The target is a phosphatidylethanolamine-binding protein from Colletotrichum: MNAYVEVTLSWLLKNSRAHDTKSFYTSPAFASHSEQTITVTSPDCGASPATLGPEYITEGGGRIPALSWSAPLDLESKVKEWLIVVEDPDAPLPTPICHGVYGGIAPEKKQVNPKDFEIEDEGKSLLKGGFHWGKGRREGVYVPPRPLMNHGTHRYFFQIVALSEPLDRTMLEARATREQVAGAIQGKVLGWGMWVGSCERKWT

The starting binder is a 70-residue miniprotein: MPFFDDEDDDLDDLLDRIIRSVDTLIDIVERLRRRNRDRDDRDRRRLTFLIAFLKAMRSELRNPDDDVFQ

Here is the predicted structure of the unmutated complex.
């Protein structure tokens, strides 16, 4: 998009943001889980909330932040799988933009690194981390931040969900949508937490 | 009933609304230029540039890049 057009569009849409109430952690499966119980940090970026450096933005290569998390011991003992959903609630659409869906994470795996998101088997949507990627806003394993230029700071919600049961393998292998996983986790949520990274694109 | 809107449908609705507003602005600025056809050449050139920009913006919004609203 031409920079003059993009900046004009951003000015027109400057108040279209903060759609937190349509974020994944607010969907029906979380009705009895209003508070975070999982602590999420980034070995790369530090504690939440953090500023995402240029390497994490599309134009800087789109590096995915490493994430590390922990939960109370009694919660952790019940976990059968983890789920990660990445969203931008500050984009000018009424529903947060989905940057990625990652299901089938083994219960003993409480950290993800960029190498875990490399493709192992494209036909099964399988990653080297042993889990599956779903459908985000764009094709690919991960949709890096590319916030609208001069639209202000965008927050990126890296949401971790503890599940009491595994998700269906056929669904995961077919690249699950955010809606599919939101329905599939009903009655299975043990807890959740999120890490917030933020960035801004300025026209200069 | 789905909790999440379809992102492409939301984008299409948003862009359609903006395009309708841009069409209205083009019409207004074209009428202003016609009313000032025998006035200051500098002002007519500014209105002509504004119309060209608004038409370029409309064209981009009708055919957005794949990475728009990423």
């Amino acid at each position: 998009m031409n920079a003059y057009v993009e900046v004009t569009l951003s000015w027109l849409l400057k108040n279209s943001r903060a759609h937190d109430t349509k974020s994944f952690y607010t969907s029906p499966a979380f009705a009895s889980h209003s508070e975070q119980t999982i602590t999420v940090t980034s070995p790369d970026c530090g504690a939440s909330p953090a500023t995402l450096g240029p390497e994490y933005i599309t134009e800087g290569g789109g590096r995915i932040p490493a994430l590390s998390w922990s939960a109370p011991l009694d919660l952790e003992s019940k976990v059968k799988e983890w789920l990660i959903v990445v969203e931008d609630p500050d984009a000018p659409l009424p529903t947060p933009i989905c940057h990625g869906v990652y299901g089938g994470i083994a219960p003993e795996k409480k950290q993800v690194n960029p190498k875990d998101f490399e493709i192992e088997d494209e036909g099964k949507s399988l990653l080297k981390g042993g889990f599956h990627w779903g459908k985000g806003r764009r094709e690919g394993v991960y949709v890096p931040p590319r916030p609208l230029m001069n639209h202000g700071t965008h927050r990126y919600f890296f949401q971790i969900v503890a599940l009491s049961e595994p998700l269906d393998r056929t669904m995961l292998e077919a690249r699950a949508t955010r809606e599919q996983v939101a329905g599939a986790i009903q009655g299975k949520v043990l807890g959740w937490g999120m890490w917030v990274g933020s960035c801004e694109r300025k026209w200069t | 009933m789905p909790f999440f809107d379809d992102e492409d449908d939301d984008l299409d609705d948003l862009l359609d609304r903006i395009i309708r507003s841009v069409d209205t602005l083009i019409d207004i600025v074209e009428r202003l230029r016609r009313r000032n056809r025998d006035r200051d050449d500098r002002d007519r050139r500014r209105l002509t540039f504004l119309i060209a920009f608004l038409k370029a913006m409309r064209s981009e919004l009708r055919n957005p890049d794949d990475d728009v609203f990423q």

The site includes the target's N-terminal helix (V5, T8, L9, L13), a loop from P92 to P96, a patch around K22 and E179, and a stretch bearing R137, R138 and R146. The binder meets it with two helices and a loop at each end. All structures and binding effects here are inferred by computation, not observed. Each variant is compared with the parent sequence, the best design up to that point.

## Positions 8, 61 and 67

The binder with D8->E + L61->P + D67->E is predicted to be a far weaker hit than the parent sequence. In the parent, D8 in helix 1 and D67 in the C-terminal loop form salt bridges with target R137 and R146, while L61 in helix 2 rests on target L9. The variant cannot be placed reliably on the target. Both acids keep their charge, so a helix-disrupting proline is a plausible but unproven cause.

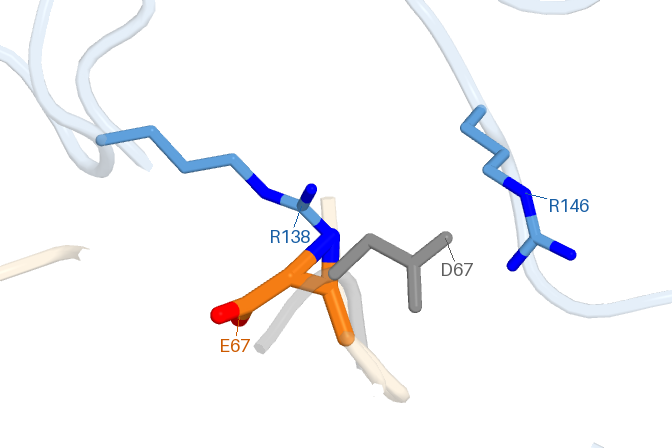
D67->E beside target R138 and R146, with the old side chain gray, the new one orange and target residues blue. In every panel, a dashed line is a polar contact in that particular model; the text counts only contacts that most of the models share.

## Positions 3, 4 and 70

Relative to the parent sequence, the variant with F3->S + F4->L + Q70->E is expected to bind much worse. In the N-terminal loop, F3 lies against target K22, T26, S27 and P28, and F4 against target F24, T95, R178 and E179. Serine only grazes target E179, and leucine shifts to target K135 and G136. At the other end, E70 gains a salt bridge to target R138 but loses glutamine's hydrogen bond to target T58. The new charge pair does not appear to offset these losses.

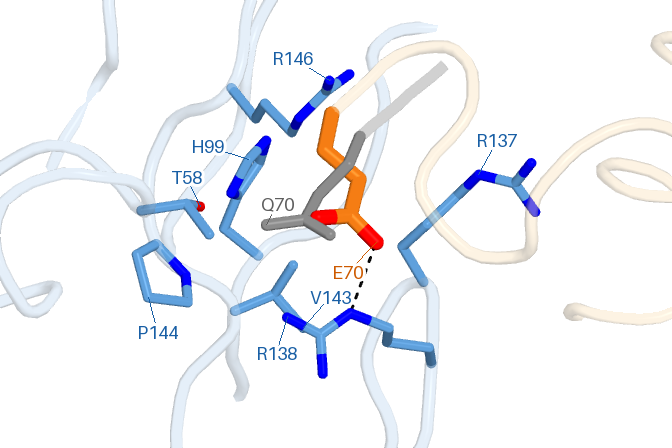
Q70->E among target T58, H99, R138, V143 and R146.

## Position 68

With V68->L in place, the binder is predicted to outperform the parent sequence. This C-terminal loop residue keeps its backbone hydrogen bond to target R138, and the longer side chain now reaches target M1. The added nonpolar contact likely explains the gain. The swap is carried forward.

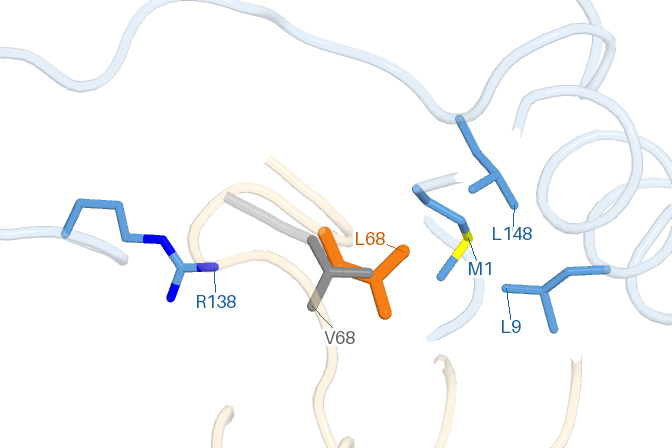
V68->L near target M1, L9, R138 and L148.

## Positions 2 and 4

Here P2->Y + F4->D lowers predicted binding. Binder P2 touches target E179, whereas tyrosine hydrogen-bonds to the backbone of target T21 and lies against target K22, T26 and S27. It seems to displace binder F3, which loses target K22 and T26. Aspartate at position 4 holds no lasting contact, plausibly because a small acid cannot replace a ring next to target F24 and E179.

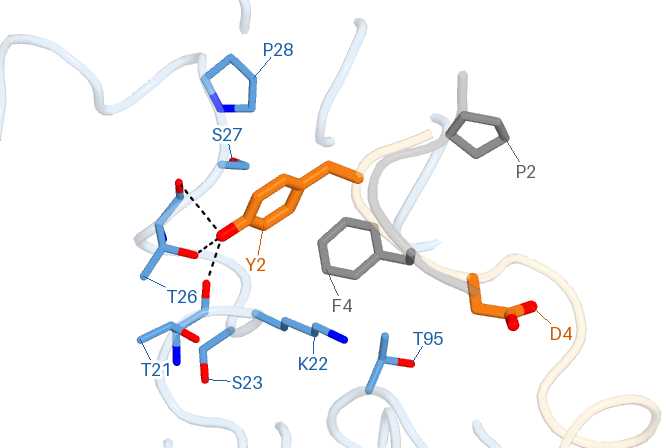
P2->Y + F4->D with target T21, K22, T26, S27 and T95.

## Positions 8 and 70

For this binder, D8->Y + Q70->W is expected to hinder binding severely. Tyrosine removes the charge that pairs with target R137. Tryptophan replaces a slim amide that hydrogen-bonds to target T58 and the backbone of target P144. No dependable binding mode emerges, and either swap could be responsible.

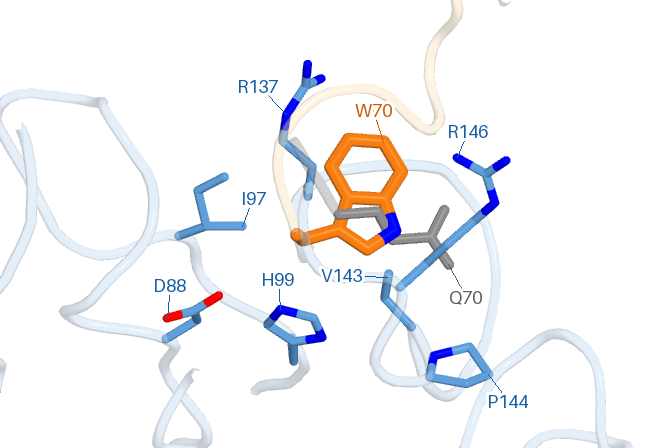
Q70->W near target I97, H99, V143, P144 and R146.

## Position 61

L61->F is a large predicted loss for binding. Leucine touches target L9, and phenylalanine adds target M1 and V5, while distant binder D5 loses a hydrogen bond to target T95. These contacts do not readily explain so large a drop. The ring may be a poor shape for the space between the helices, despite touching more residues.

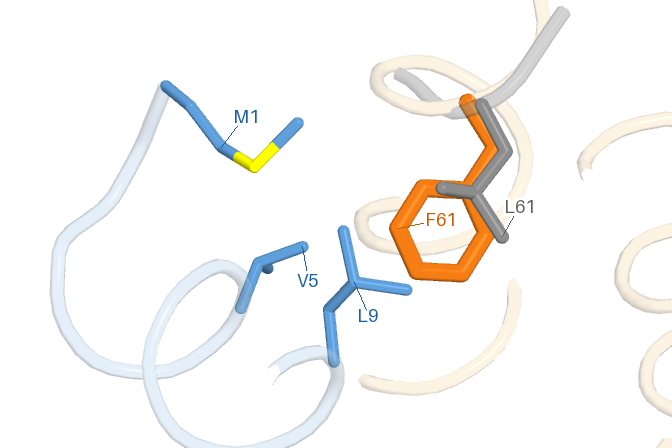
L61->F against target M1, V5 and L9.

## Positions 60, 65 and 67

The binder with E60->Q + D65->N + D67->T is modelled as a much weaker hit than the parent sequence. E60 in helix 2 and D65 in the following loop hydrogen-bond to the backbones of target N2 and M1, respectively, and D67 pairs with target R146. The variant's placement is uncertain. All three swaps remove negative charge, suggesting that at least one acid matters.

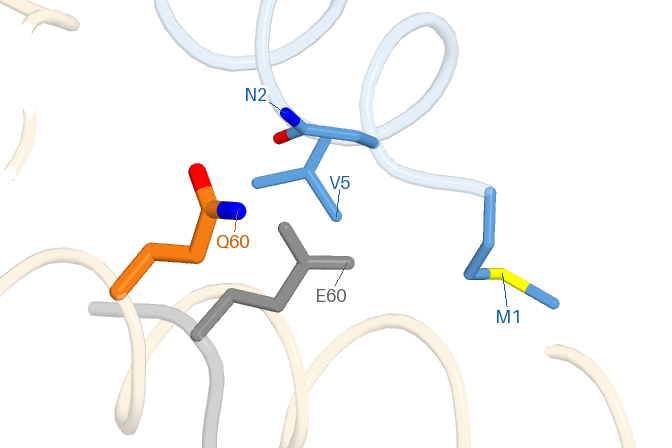
E60->Q beside target M1, N2 and V5.

## Position 3

Relative to the parent sequence, the F3->L variant is predicted to bind far worse. Leucine keeps none of the ring's contacts with target K22, T26, S27 and P28. Binder P2 and F4 also lose contacts with target E179, and F4 leaves target T95. This single swap suggests that hydrophobicity is not enough: the broad, flat ring seems to hold the surrounding loop in place.

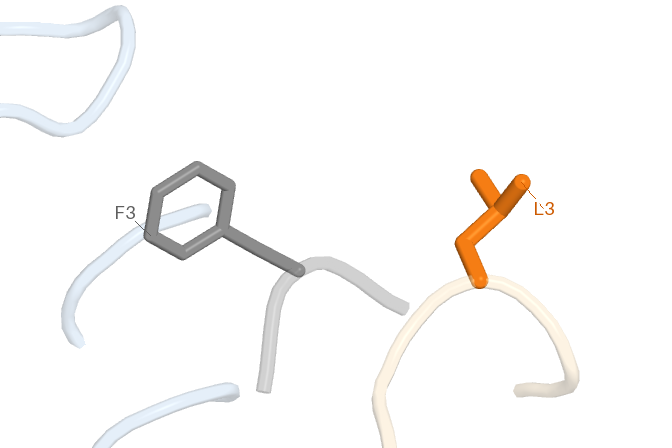
F3->L, with the old binder laid onto the new pose and no target residue close enough to draw.

## Positions 3, 68 and 69

With F3->K + L68->Q + F69->I in place, the binder is expected to fall far short of the parent sequence. The swaps remove the ring at position 3, put a polar group where L68 meets target M1, and shrink F69, a loop residue nestled among target L9, L13, P92, L93 and L148. No reliable complex results. Losing F3 might suffice, so the other two swaps cannot be judged.

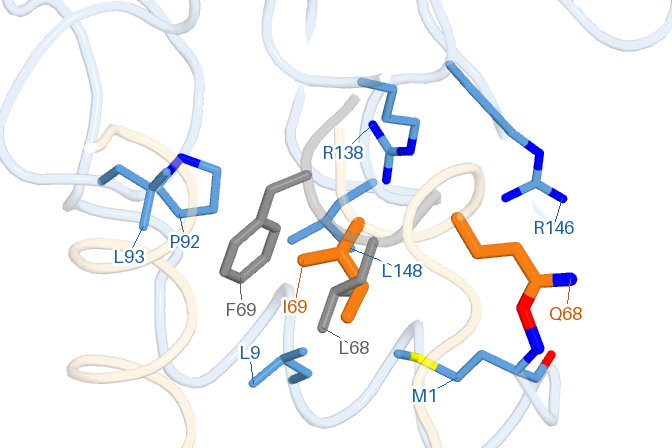
L68->Q + F69->I near target M1, L9, P92, L93 and L148.

## Positions 4 and 7

Here F4->E + E7->I reduces computed binding. Glutamate at position 4 finds no stable partner, and binder F3 loses target K22. In helix 1, E7 forms a salt bridge with target R178 and a hydrogen bond to the backbone of target C98. Isoleucine can make neither, though it touches target L93 and I97. That nonpolar contact seems too little to repay the combined losses.

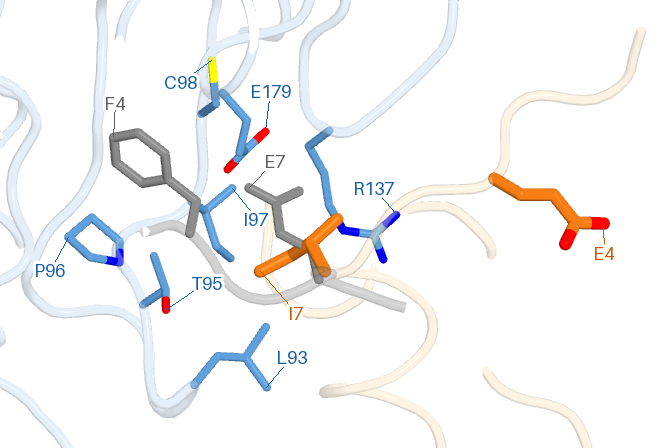
F4->E + E7->I with target L93, T95, I97, C98 and E179.

## Positions 11 and 57

For this binder, L11->E + M57->H strongly hinders predicted binding. L11 in helix 1 rests on target L93, and M57 in helix 2 on target V5 and T8. The variant has no trustworthy docked arrangement. Burying polar groups against these largely nonpolar surfaces is probably costly.

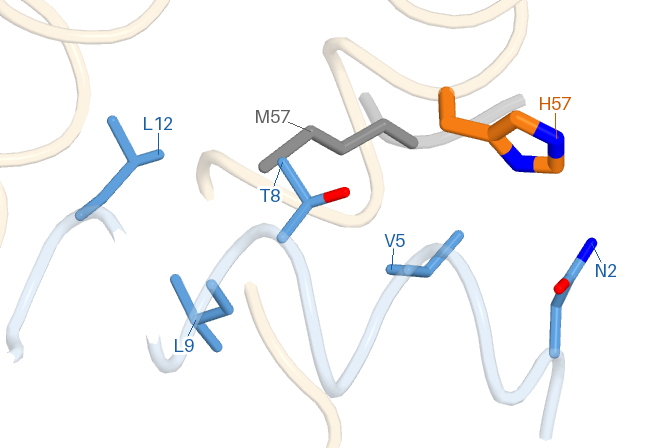
M57->H facing target V5, T8, L9 and L12.

## Positions 2, 66 and 69

P2->S + D66->V + F69->Y is a major loss for modelled binding. Serine only brushes target E179. Loop residue 66 gives up its backbone hydrogen bond to target R138 and just grazes target M1. Y69 leaves phenylalanine's nonpolar pocket for target I97 and R137, perhaps because the pocket suits a hydroxyl poorly.

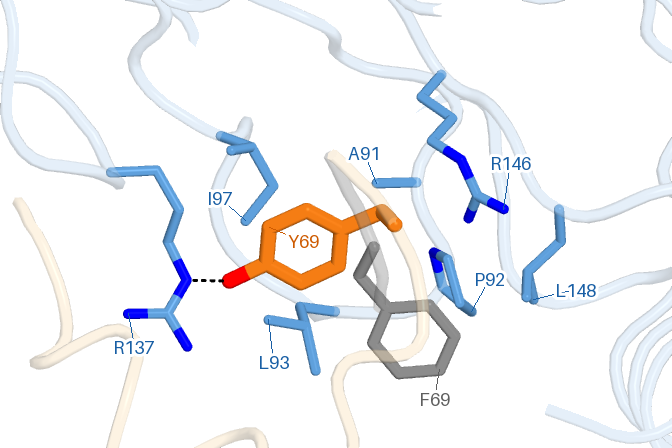
F69->Y among target P92, L93, I97, R137 and L148.

## Positions 4 and 69

The binder with F4->Y + F69->Y is predicted to be a far weaker hit than the parent sequence. Each swap adds only a hydroxyl, one to the ring that meets target F24 and the other to the ring beside target P92 and L148. Yet the variant cannot be positioned with confidence, suggesting that at least one site lacks room or a partner for that group.

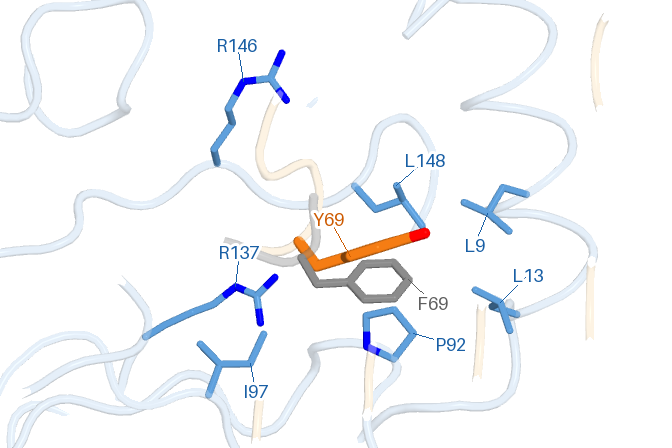
F69->Y near target L9, L13, P92 and L148.

## Positions 27 and 56

Relative to the parent sequence, the variant with D27->R + A56->L is predicted to bind better. Position 27 in helix 1 makes no persistent target contact before or after. In helix 2, leucine reaches target N2 and V5, which alanine does not. This is the more visible explanation, although the charge reversal could contribute indirectly. Both swaps are carried forward.

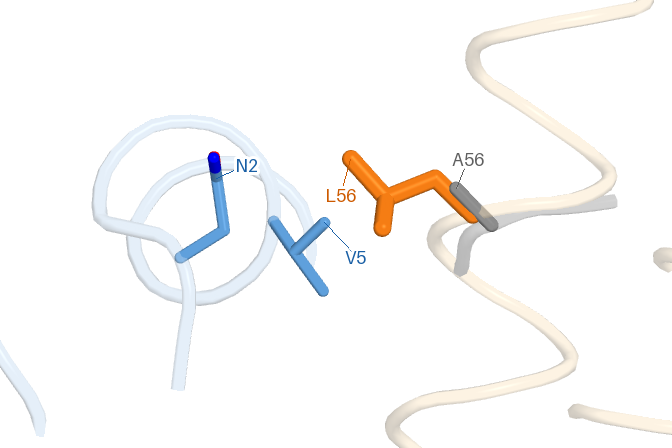
A56->L beside target N2 and V5.

## Positions 10, 11 and 43

With D10->E + L11->A + D43->A in place, the binder is expected to outperform the parent sequence. In helix 1, D10 touches target P94, while the longer glutamate also hydrogen-bonds to the side chain and backbone of target T95. A11 still meets target L93, and position 43 in helix 2 remains without a steady contact. Elsewhere, binder D5 loses a hydrogen bond to target T95, and binder F69 loses target L9 but gains a backbone hydrogen bond to target R137. Glutamate's reach may help, though no swap is tested alone. All three are carried forward.

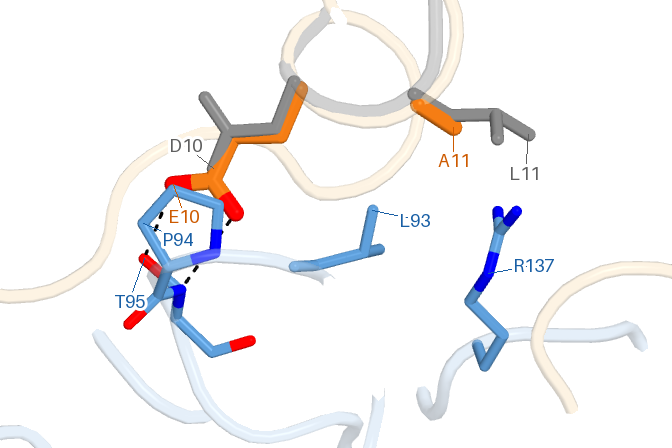
D10->E + L11->A with target L93, P94, T95 and R137.

## Positions 3 and 70

Here F3->E + Q70->W sharply lowers predicted binding. Glutamate barely reaches target E179, a like charge, and binder F4 loses target F24 and T95. Tryptophan trades glutamine's hydrogen bonds to target T58, P144 and R146 for contact with target I97. Both ends of the binder appear to lose their hold.

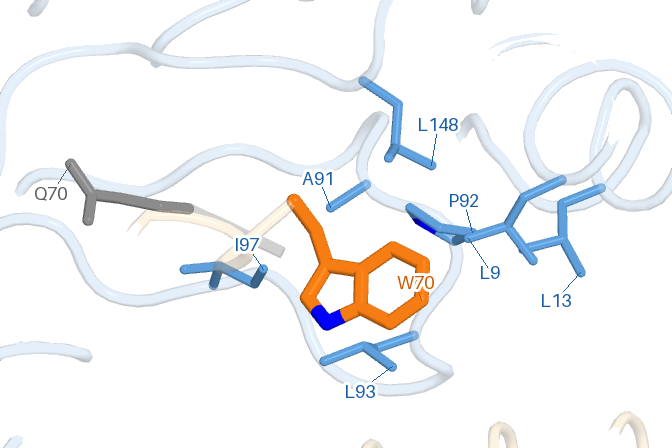
Q70->W near target P92, L93, I97 and L148.

## What the target favors

The best design carries D10->E + L11->A + D27->R + D43->A + A56->L + V68->L. It is predicted to bind far better than the starting binder, with a confidently modelled interface.

Its sequence is: MPFFDDEDDEADDLLDRIIRSVDTLIRIVERLRRRNRDRDDRARRRLTFLIAFLKLMRSELRNPDDDLFQ

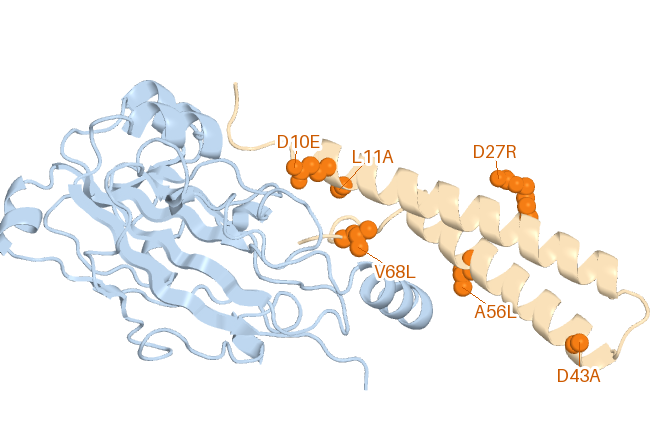
The final complex, with the target pale blue, the binder pale orange and side chains that differ from the start as orange spheres.

The predictions favor phenylalanine at binder positions 3, 4 and 69, with the clearest evidence at position 3. Against the target's N-terminal helix, they favor nonpolar side chains: binder F53, L56, M57, L61 and L68. Binder position 11 accommodates a residue as small as alanine beside target L93.

The favored polar contacts are binder E7, D8 and D67 paired with target R178, R137 and R146, binder E10 at target T95, binder E60 and D65 at the target's N-terminus, and binder Q70 at target T58 and P144. Most of these preferences come from combined swaps and remain tentative.

The predictions argue against replacing the three loop phenylalanines, even with tyrosine at 4 or 69, and against neutralizing the interface acids or making the nonpolar helix contacts polar. They also disfavor bulky rings at binder positions 61 and 70, where fit appears to matter more than size.